The surface covered here belongs to a DUF3630 family protein. It is built mainly from two helical stretches, with a strand and some loops at the edge. The binder is a nanobody, and both chains are numbered sequentially from their first residue.

Target sequence: MAKPFLTVLVKGSFPEAFGFVETLLQPLGFLLVNPDSGQITHWSDDGQQIAVSRTWIIDEAPTGKAKNVQFWQSGCDDLFVSWIDASPGWEFSFHLDGVTPELKVALATALSNAILVDLRLQYGEECALRIEFD

Starting nanobody: QVQLVESGGGLVQAGGSLRLSCAASGYIDDIFVIGWYRQAPGKERELVAGIIAINDYTYYADSVKGRFTISRDNAKNTVYLQMNSLKPEDTAVYYCAAVLLSNVFKFYWGQGTQVTVSS

Computed backbone of the complex, before any changes:
């Protein structure tokens, strides 16, 4: 079966849009730094997990070098988040394969409320949430 | 608005147990997530445990898994943190925190309760 993901356009600069993602995920227990390794990691185009810094992600997302990152609920439970430059903002994809049903619902709920209550007033109606399959 | 009041902190020997309570009041039906954070002197505040209100899903920091249990009593609007097998590194101010569905970006914080674990 195709792999599910949630997609949202977040307007603004990458630091602002990434901050939105971090803040949204924090109450659900997802952290950027892996609690076991102490590392922040992303995956290269050829499938290598590479340790990076938050600063590197911020600086290199606009250049196209940083395209994704893992968030961690535990040392082995991650949420893979990727993005593309989608002027006037950034389109984030939250990859749900391997995520428990309870967390899928919680994430969709948080995104829906952020868009309908907070972002719609701030950025208008372009920040639509999509549920997609690969 | 939500108000959160913690209680149950104190001094305990290593290996001992404490139970923290967080009484919630105000617009409590709007709570999306409620849980516990802690902050040791000179360190950043860190997640300890949380509950997602819509489905009672619980999650824990790796450092406390198997030792701490979060639960809630909806009749009393109270969230508990049962802390077993306490270690000196668990010494911190423990904060109850909630996020409301009406604004998922705003944390409401309690005043904190001190937990001190002596070796």
């Amino acid at each position: 079966m195709a792999k599910p993901f949630l997609t949202v356009l977040v307007k603004g600069s990458f630091p602002e849009a990434f901050g939105f993602v971090e803040t949204l995920l924090q109450p659900l227990g997802f952290l950027l730094v892996n609690p076991d390794s102490g590392q922040i990691t992303h995956w290269s185009d050829d499938g290598q997990q590479i340790a990076v810094s938050r600063t590197w992600i911020i600086d290199e997302a606009p250049t196209g070098k940083a395209k994704n990152v893992q968030f961690w609920q535990s040392g082995c439970d991650d949420l893979f988040v990727s993005w593309i430059d989608a002027s006037p903002g950034w389109e984030f994809s939250f990859h749900l394969d391997g995520v428990t049903p309870e967390l899928k619902v919680a994430l969709a709920t948080a995104l829906s409320n952020a868009i309908l209550v907070d972002l719609r007033l701030q950025y208008g109606e372009e920040c639509a949430l999509r549920i997609e399959f690969d | 608005q939500v108000q959160l009041v913690e209680s149950g902190g104190g001094l305990v020997q290593a290996g001992g147990s404490l139970r923290l309570s967080c009484a919630a009041s105000g617009y409590i039906d709007d709570i999306f997530v409620i849980g516990w954070y802690r902050q040791a002197p000179g360190k950043e505040r860190e997640l300890v445990a949380g509950i997602i209100a819509i489905n009672d899903y619980t999650y824990y920091a790796d450092s406390v898994k198997g030792r701490f249990t979060i639960s809630r009593d909806n009749a009393k609007n109270t969230v508990y943190l049962q802390m077993n097998s306490l270690k000196p590194e668990d010494t911190a101010v423990y904060y109850c925190a909630a996020v409301l569905l009406s604004n998922v970006f705003k944390f409401y914080w309690g005043q904190g309760t001190q937990v001190t674990v002596s070796s």

On the target, one helical stretch runs from Phe20 to Leu28 and the other from Glu102 to Leu119. Between them they show nonpolar side chains (Phe20, Leu24, Leu28, Leu103, Ala106, Ala110, Ala114), with polar or charged neighbors such as Gln26, Glu102, Asn113 and Asp118. Gly29, Asp36, Gln73 and Thr100 lie toward the rim.

The starting nanobody meets this surface with all three CDRs. Phe32 (CDR1) and Ile52 (CDR2) lie over the middle of the second helical stretch, Asn55 and Tyr57 (CDR2) sit near Glu102, and Phe105 (CDR3) reaches between the two stretches.

All the structures and outcomes below come from computation, not from experiment, so whether any of these designs binds is unknown. Each variant carries one or more edits and is compared with the parent, the best design so far. Try to guess each outcome before reading on.

## Variant 1: Y59N

Tyr59 is in CDR2 of the binder. In the parent, the starting design, its side chain hydrogen-bonds to the backbone of target Pro27 and rests against Leu28, Gly29 and Gln73.

Predicted binding is weaker, and the parent stays. Asn59 keeps only glancing contact with Leu28, Gly29 and Gln73, and the hydrogen bond is gone. Probably the smaller side chain cannot cover the area that the tyrosine ring did.

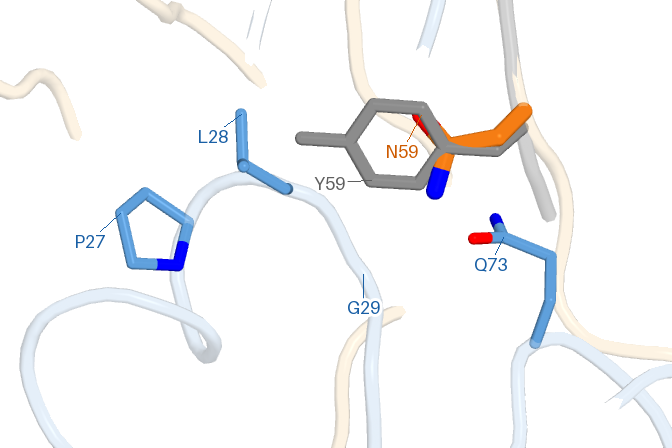
Close-up of Y59N, with the old side chain in gray, the new one in orange and target residues Pro27, Leu28, Gly29 and Gln73 in blue. Here and below, any dashes link polar atoms that lie close in one sampled model; a bond that most other predictions lack is treated as absent in the text.

## Variant 2: I54A

Ile54, also in CDR2, lies at the edge of the contact area. In the parent it makes only light contact with target Val105 and Thr109.

This edit leaves predicted binding about the same, so the parent is kept. Ala54 has no steady contact with the target, and neighboring Asn55 loses its hydrogen bond to the backbone of Glu102. The original side chain was probably contributing little, since it had so little contact to lose.

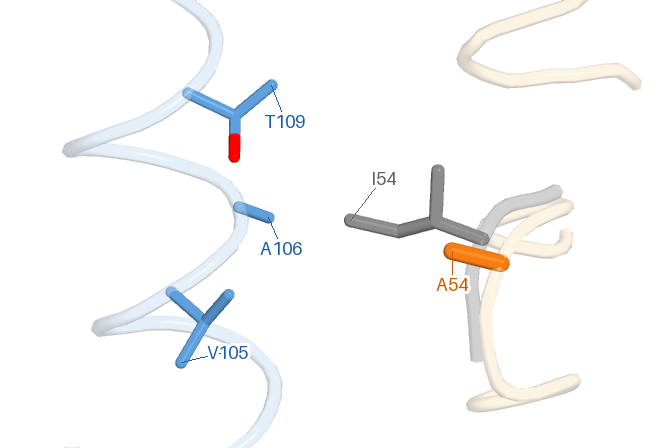
Close-up of I54A with target residues Val105, Ala106 and Thr109.

## Variant 3: F107Q

Phe107 is near the end of CDR3. In the parent it sits against target Gln26 and Pro27.

The edit is predicted to boost binding by a large margin, and Gln107 is carried forward in a new parent. Gln107 still lies against Pro27. Around it, the binder's Tyr37 now hydrogen-bonds to Gln26 and rests on it, and Tyr59 gains contact with Pro27, while Val33 loses its own. A polar side chain may simply suit the neighborhood of polar Gln26 better than an aromatic one.

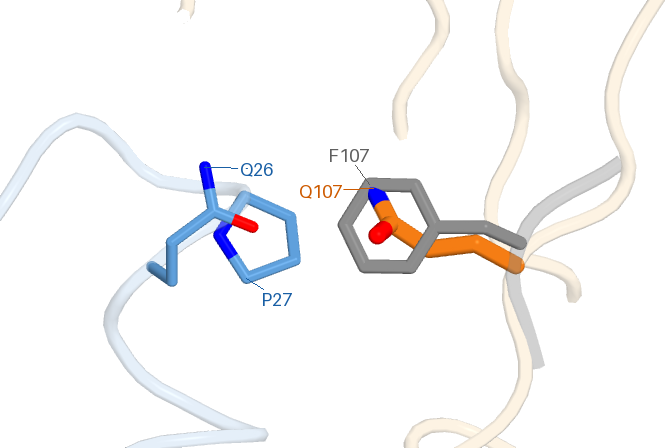
Close-up of F107Q with target residues Gln26 and Pro27.

## Variant 4: F105G

Phe105 is in the middle of CDR3. In the new parent it is surrounded by target Phe20, Thr23, Leu24, Ala114, Asp118 and Leu119, which span both helical stretches.

Predicted binding is weaker, and Phe105 stays. Gly105 merely grazes Thr23 and Asp118. Glycine has no side chain to fill the space, which likely leaves this largely nonpolar patch uncovered.

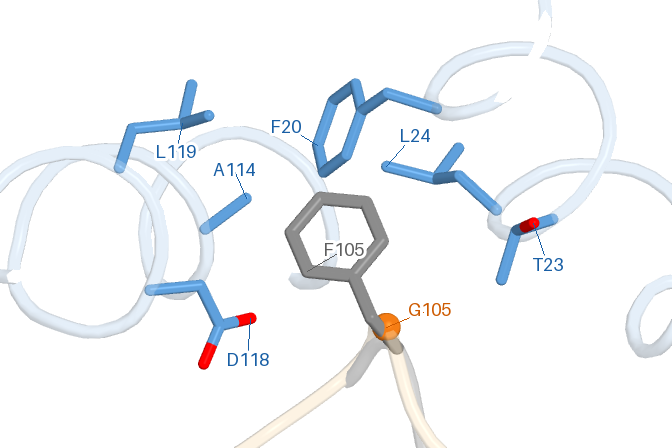
Close-up of F105G with target residues Phe20, Thr23, Leu24, Ala114, Asp118 and Leu119.

## Variant 5: Q107T

This variant returns to position 107, where the parent's glutamine rests on target Pro27.

Predicted binding is much weaker, so Gln107 remains. Thr107 finds no lasting contact with the target. Tyr37 no longer rests against Gln26, though Leu47 of the binder framework picks up contact with Gly29. Threonine is also polar but shorter, so reach probably matters here as well as polarity.

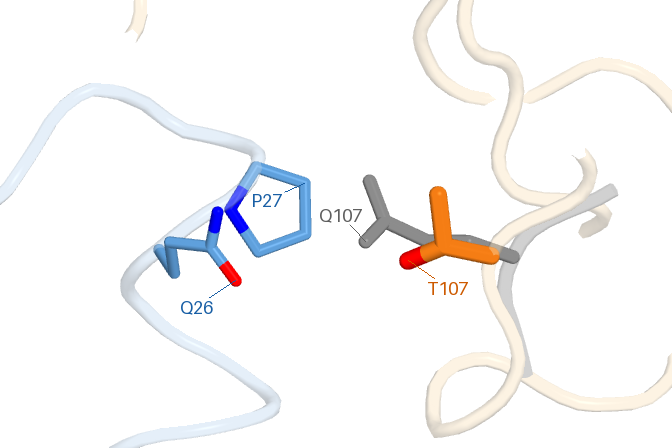
Close-up of Q107T with target residues Gln26 and Pro27.

## Variant 6: F32L

Phe32 is in CDR1. In the parent its ring spreads over target Leu28, Ala106, Thr109 and Ala110.

The edit is predicted to diminish binding greatly, and the parent is unchanged. Leu32 keeps Ala110 alone, and Tyr59 loses its contact with Pro27. Leucine is nonpolar too, so the likely shortfall is the broad aromatic ring rather than greasiness.

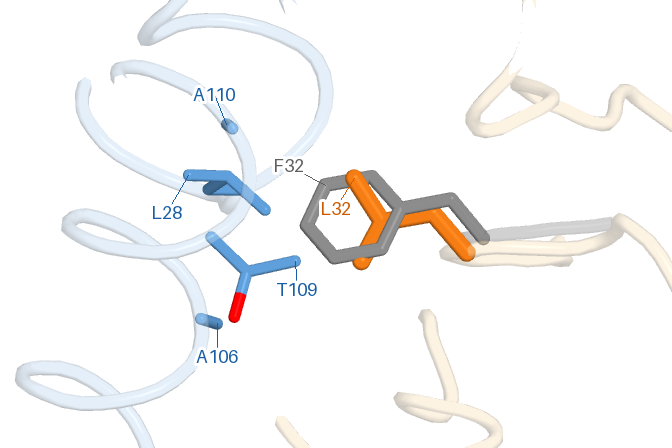
Close-up of F32L with target residues Leu28, Ala106, Thr109 and Ala110.

## Variant 7: F32V

The same phenylalanine, with the same four target neighbors, is now exchanged for a still smaller nonpolar residue.

Again predicted binding is much weaker, and Phe32 stays in the parent. The whole binder shifts in the model. Val32 only brushes Pro27 and Leu28, and Tyr37 loses both its hydrogen bond and its packing with Gln26. Val33, Ile52 and Ile54 pick up contacts with Pro27, Gly29 and Leu103 respectively, but Ile52 gives up Ala106. As with leucine, the small side chain probably cannot replace the ring.

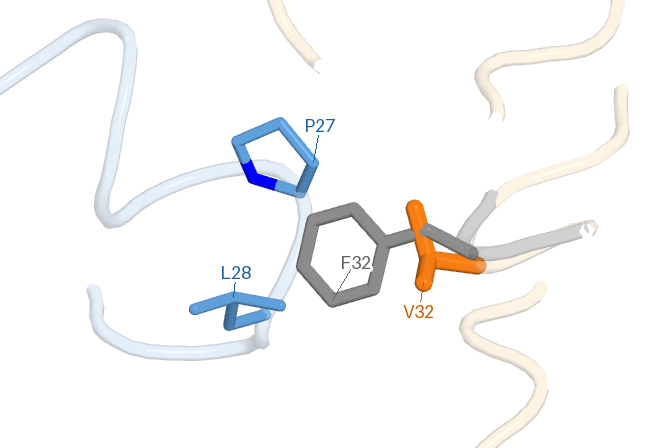
Close-up of F32V with target residues Pro27 and Leu28, the old binder laid onto the new pose.

## Variant 8: F105L

Position 105 comes up again. The parent's Phe105 still contacts Phe20, Thr23, Leu24, Ala114, Asp118 and Leu119 of the target.

Predicted binding is stronger, and Leu105 joins Gln107 in the new parent. Leu105 sits against Phe20, Thr23, Leu24 and Asp118. Val104 of the binder gains Ala110 but loses its backbone hydrogen bond to Asp118, Asn103 moves off Asp118, and Tyr59 moves off Pro27. Leucine plausibly suits the patch because it is nonpolar and still fills space, but the contacts, fewer overall, do not explain why it should surpass phenylalanine.

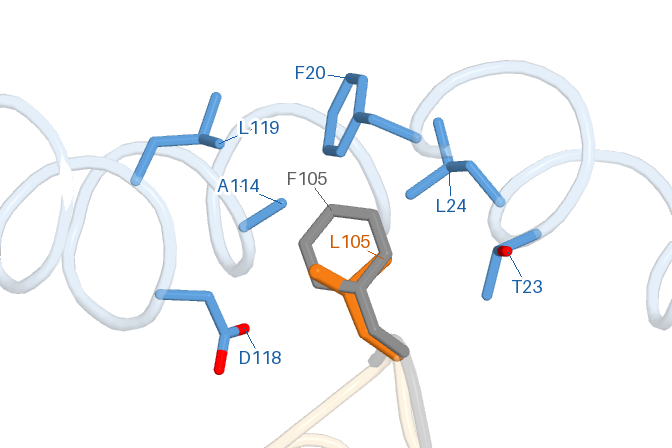
Close-up of F105L with target residues Phe20, Thr23, Leu24, Ala114, Asp118 and Leu119.

## Variant 9: N55H

Asn55 is in CDR2. In the parent its side chain hydrogen-bonds to the backbone of target Glu102 and also rests against that residue.

Predicted binding is weaker, and asparagine is retained. His55 still lies against Glu102 but without the hydrogen bond. That loss may contribute, yet I54A lost the same bond at no predicted cost, so the contacts leave the cause open.

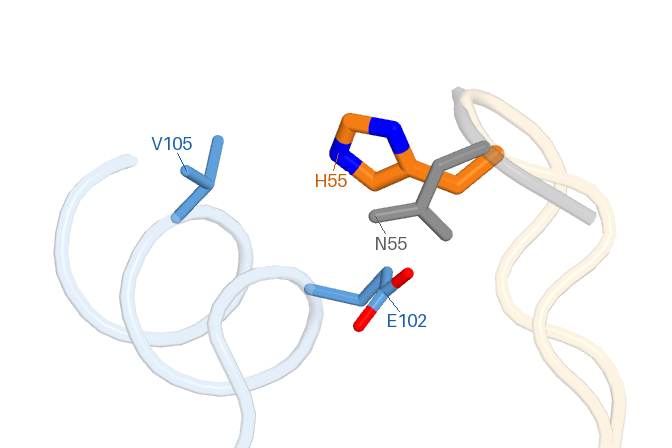
Close-up of N55H with target residues Glu102 and Val105.

## Variant 10: Q107R

Gln107, resting on target Pro27 in the parent, now gives way to a longer, positively charged residue.

The edit is predicted to diminish binding greatly, and Gln107 stays. The model offers no reliable placement for this variant, so there are no new contacts to read. Arginine's added charge or bulk may be unwelcome here, but that is only a guess from its chemistry.

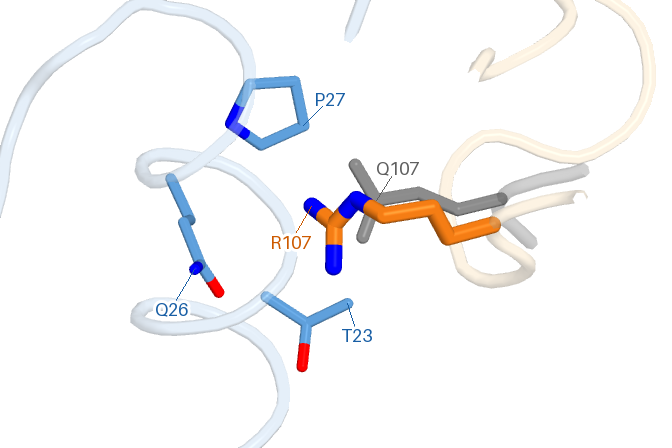
Close-up of Q107R with target residues Thr23, Gln26 and Pro27.

## Variant 11: Y57N

Tyr57 is in CDR2, and in the parent it lies against target Glu102 and Leu103.

Predicted binding is much weaker, and the parent keeps its tyrosine. Asn57 holds on to Glu102 but loses Leu103. A small polar side chain is likely a poor substitute for an aromatic ring beside a leucine.

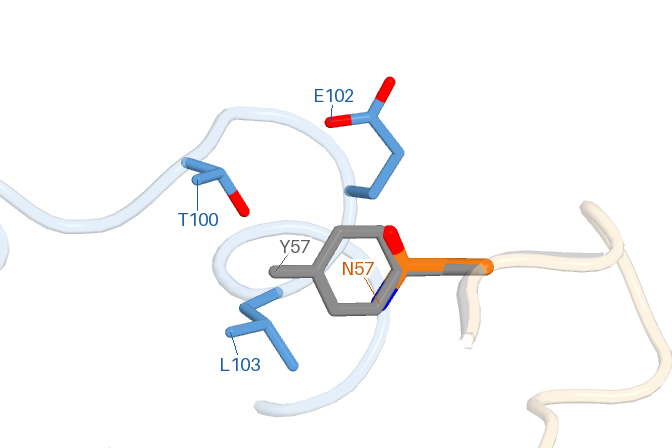
Close-up of Y57N with target residues Thr100, Glu102 and Leu103.

## Variant 12: Y57F

Here Tyr57, with the same contacts to Glu102 and Leu103, keeps its ring and loses only its hydroxyl group.

Predicted binding hardly changes, so the parent stands. Phe57 rests on Glu102 and Leu103 and also reaches Thr100. The ring, more than the hydroxyl, seems to be what counts at this position.

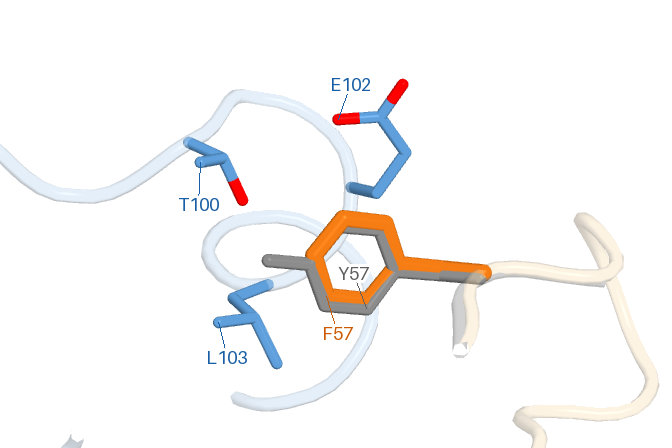
Close-up of Y57F with target residues Thr100, Glu102 and Leu103.

## Variant 13: V104R

Val104 is in CDR3. In the parent it nestles against target Ala110 and Ala114.

Predicted binding is much weaker, and valine stays. The binder cannot be placed dependably in the model, so no new contacts can be described. A large, charged side chain is probably ill suited to a spot lined by two small, nonpolar alanines.

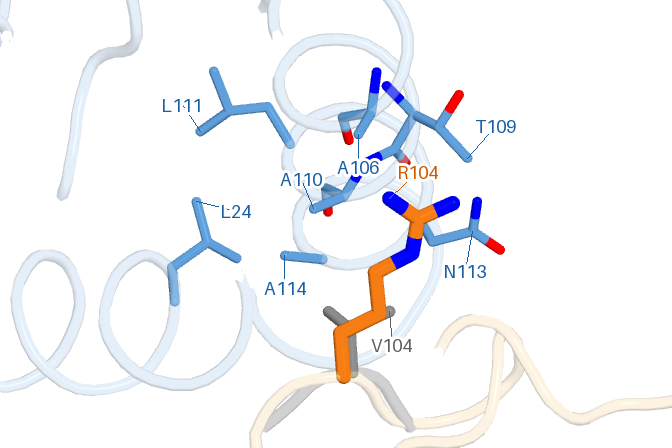
Close-up of V104R, the variant laid onto the earlier design's pose, with target residues Leu24, Ala106, Thr109, Ala110, Leu111, Asn113 and Ala114.

## Variant 14: I34M/I52L/N103S

Three edits arrive together. In the parent, Ile34 (CDR1) has no steady target contact, Ile52 (CDR2) sits against target Leu28 and Ala106, and Asn103 (CDR3) just touches Asp118.

The combination is predicted to boost binding, and all three edits pass into the new parent. Leu52 now lies against Glu102 and Ala106, Met34 still has no steady contact, and Ser103 touches Asp118 as lightly as before. Elsewhere, Tyr57 gains Thr100, Tyr59 regains Pro27, and the backbone of Leu101 hydrogen-bonds to Asn113, while Asn55 loses its hydrogen bond to Glu102. Since no variant separates the three edits, the gain cannot be assigned to any one of them.

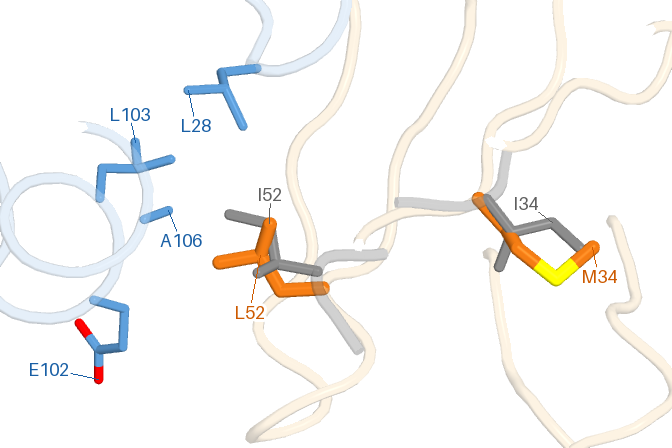
Close-up of I34M and I52L with target residues Leu28, Glu102, Leu103 and Ala106.

## Variant 15: L101N

Leu101 is in CDR3. In the parent its backbone hydrogen-bonds to target Asn113, and its side chain has no listed contact of its own.

Predicted binding is much weaker, and leucine remains. No trustworthy pose emerges for the variant. The parent's contacts do not explain so large a drop, though exchanging a nonpolar side chain for a polar one may disfavor this part of the loop.

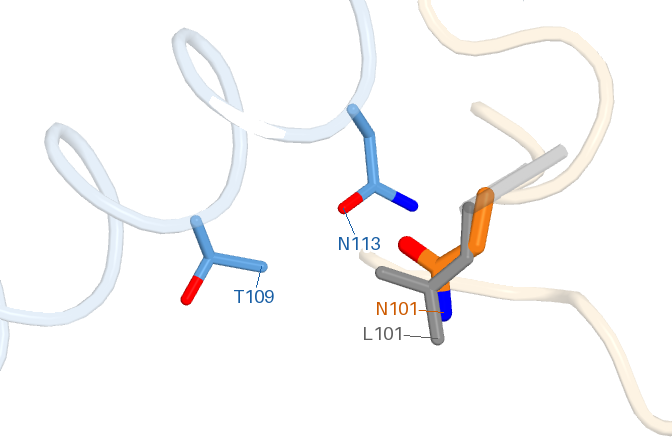
Close-up of L101N, the variant laid onto the earlier design's pose, with target residues Thr109 and Asn113.

## Variant 16: Y57F

The edit from variant 12 is repeated in a different parent. Tyr57 now hydrogen-bonds to target Thr100 and rests against Thr100, Glu102 and Leu103.

Once more, predicted binding is about the same, and the parent keeps Tyr57. Phe57 holds all three packing contacts without the hydrogen bond, and Tyr59 adds contact with Leu103. The retained ring probably accounts for the small effect.

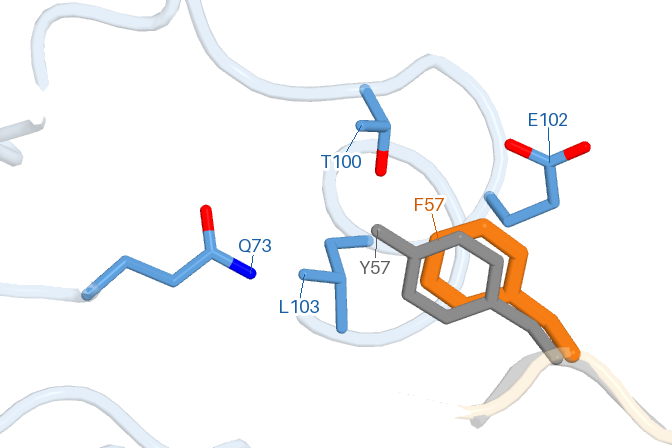
Close-up of Y57F with target residues Gln73, Thr100, Glu102 and Leu103.

## Variant 17: L52N/S103T/L105M

Three edits come together again. In the parent, Leu52 sits against target Glu102 and Ala106, Ser103 lightly touches Asp118, and Leu105 contacts Phe20, Thr23, Ala114, Asp118 and Leu119.

Predicted binding is much weaker, and none of the edits is kept. The model gives no dependable position for the binder. Placing polar asparagine where leucine met Ala106 may hurt, but the edits were never tested apart, so the blame cannot be divided.

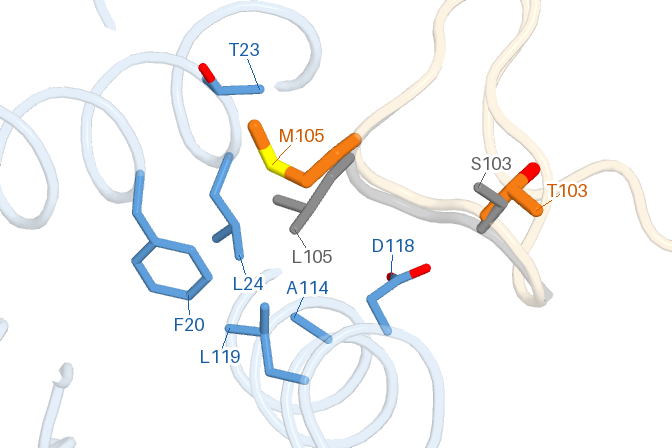
Close-up of S103T and L105M, the variant laid onto the earlier design's pose, with target residues Phe20, Thr23, Leu24, Ala114, Asp118 and Leu119.

## The overall best

The best design is variant 14, which carries F107Q, F105L and I34M/I52L/N103S. Its predicted binding is much stronger than that of the starting nanobody.

Final nanobody: QVQLVESGGGLVQAGGSLRLSCAASGYIDDIFVMGWYRQAPGKERELVAGILAINDYTYYADSVKGRFTISRDNAKNTVYLQMNSLKPEDTAVYYCAAVLLSSVLKQYWGQGTQVTVSS

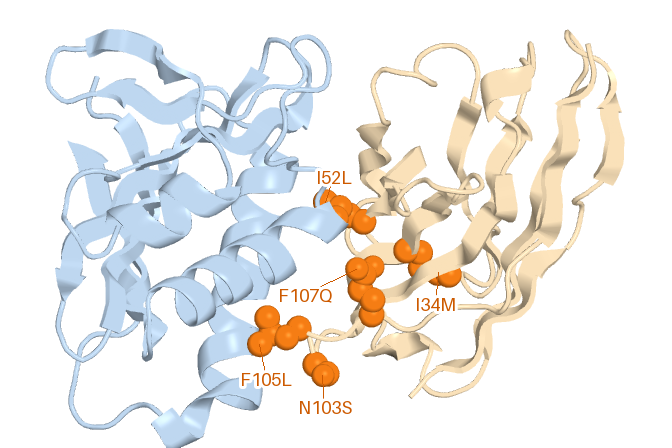
The whole final complex, with the target in pale blue, the binder in pale orange and the side chains that differ from the start as orange spheres.

## What this target wants from a binder

The predictions favor a broad aromatic residue at binder position 32, over target Leu28, Ala106, Thr109 and Ala110; leucine and valine both fall well short. Position 57 also wants an aromatic ring, near Glu102 and Leu103. Tyrosine and phenylalanine serve about equally, while asparagine does not. At position 59, tyrosine is favored over asparagine.

In CDR3, position 105 calls for a nonpolar side chain with some bulk between the two helical stretches. Leucine is favored over phenylalanine and glycine is weaker than either, while methionine was tried only alongside other edits. Position 104 suits a small nonpolar residue facing Ala110 and Ala114, and position 101 favors leucine over asparagine, for reasons the contacts leave unclear.

Position 107 is the most particular: glutamine, neutral and polar, is favored near Gln26 and Pro27 over phenylalanine, threonine and arginine. Asparagine is preferred to histidine at position 55, whereas position 54 tolerates alanine. Leucine at position 52 appears in the best design, but its own contribution is unproven.

What the predictions advise against is shrinking the aromatic residues at 32, 57 and 59, or placing arginine at 104 or 107. One open question is binder Asp62, which hydrogen-bonds to the backbone of Gly75 but lies close to the like-charged Asp36 of the target. No variant tests it.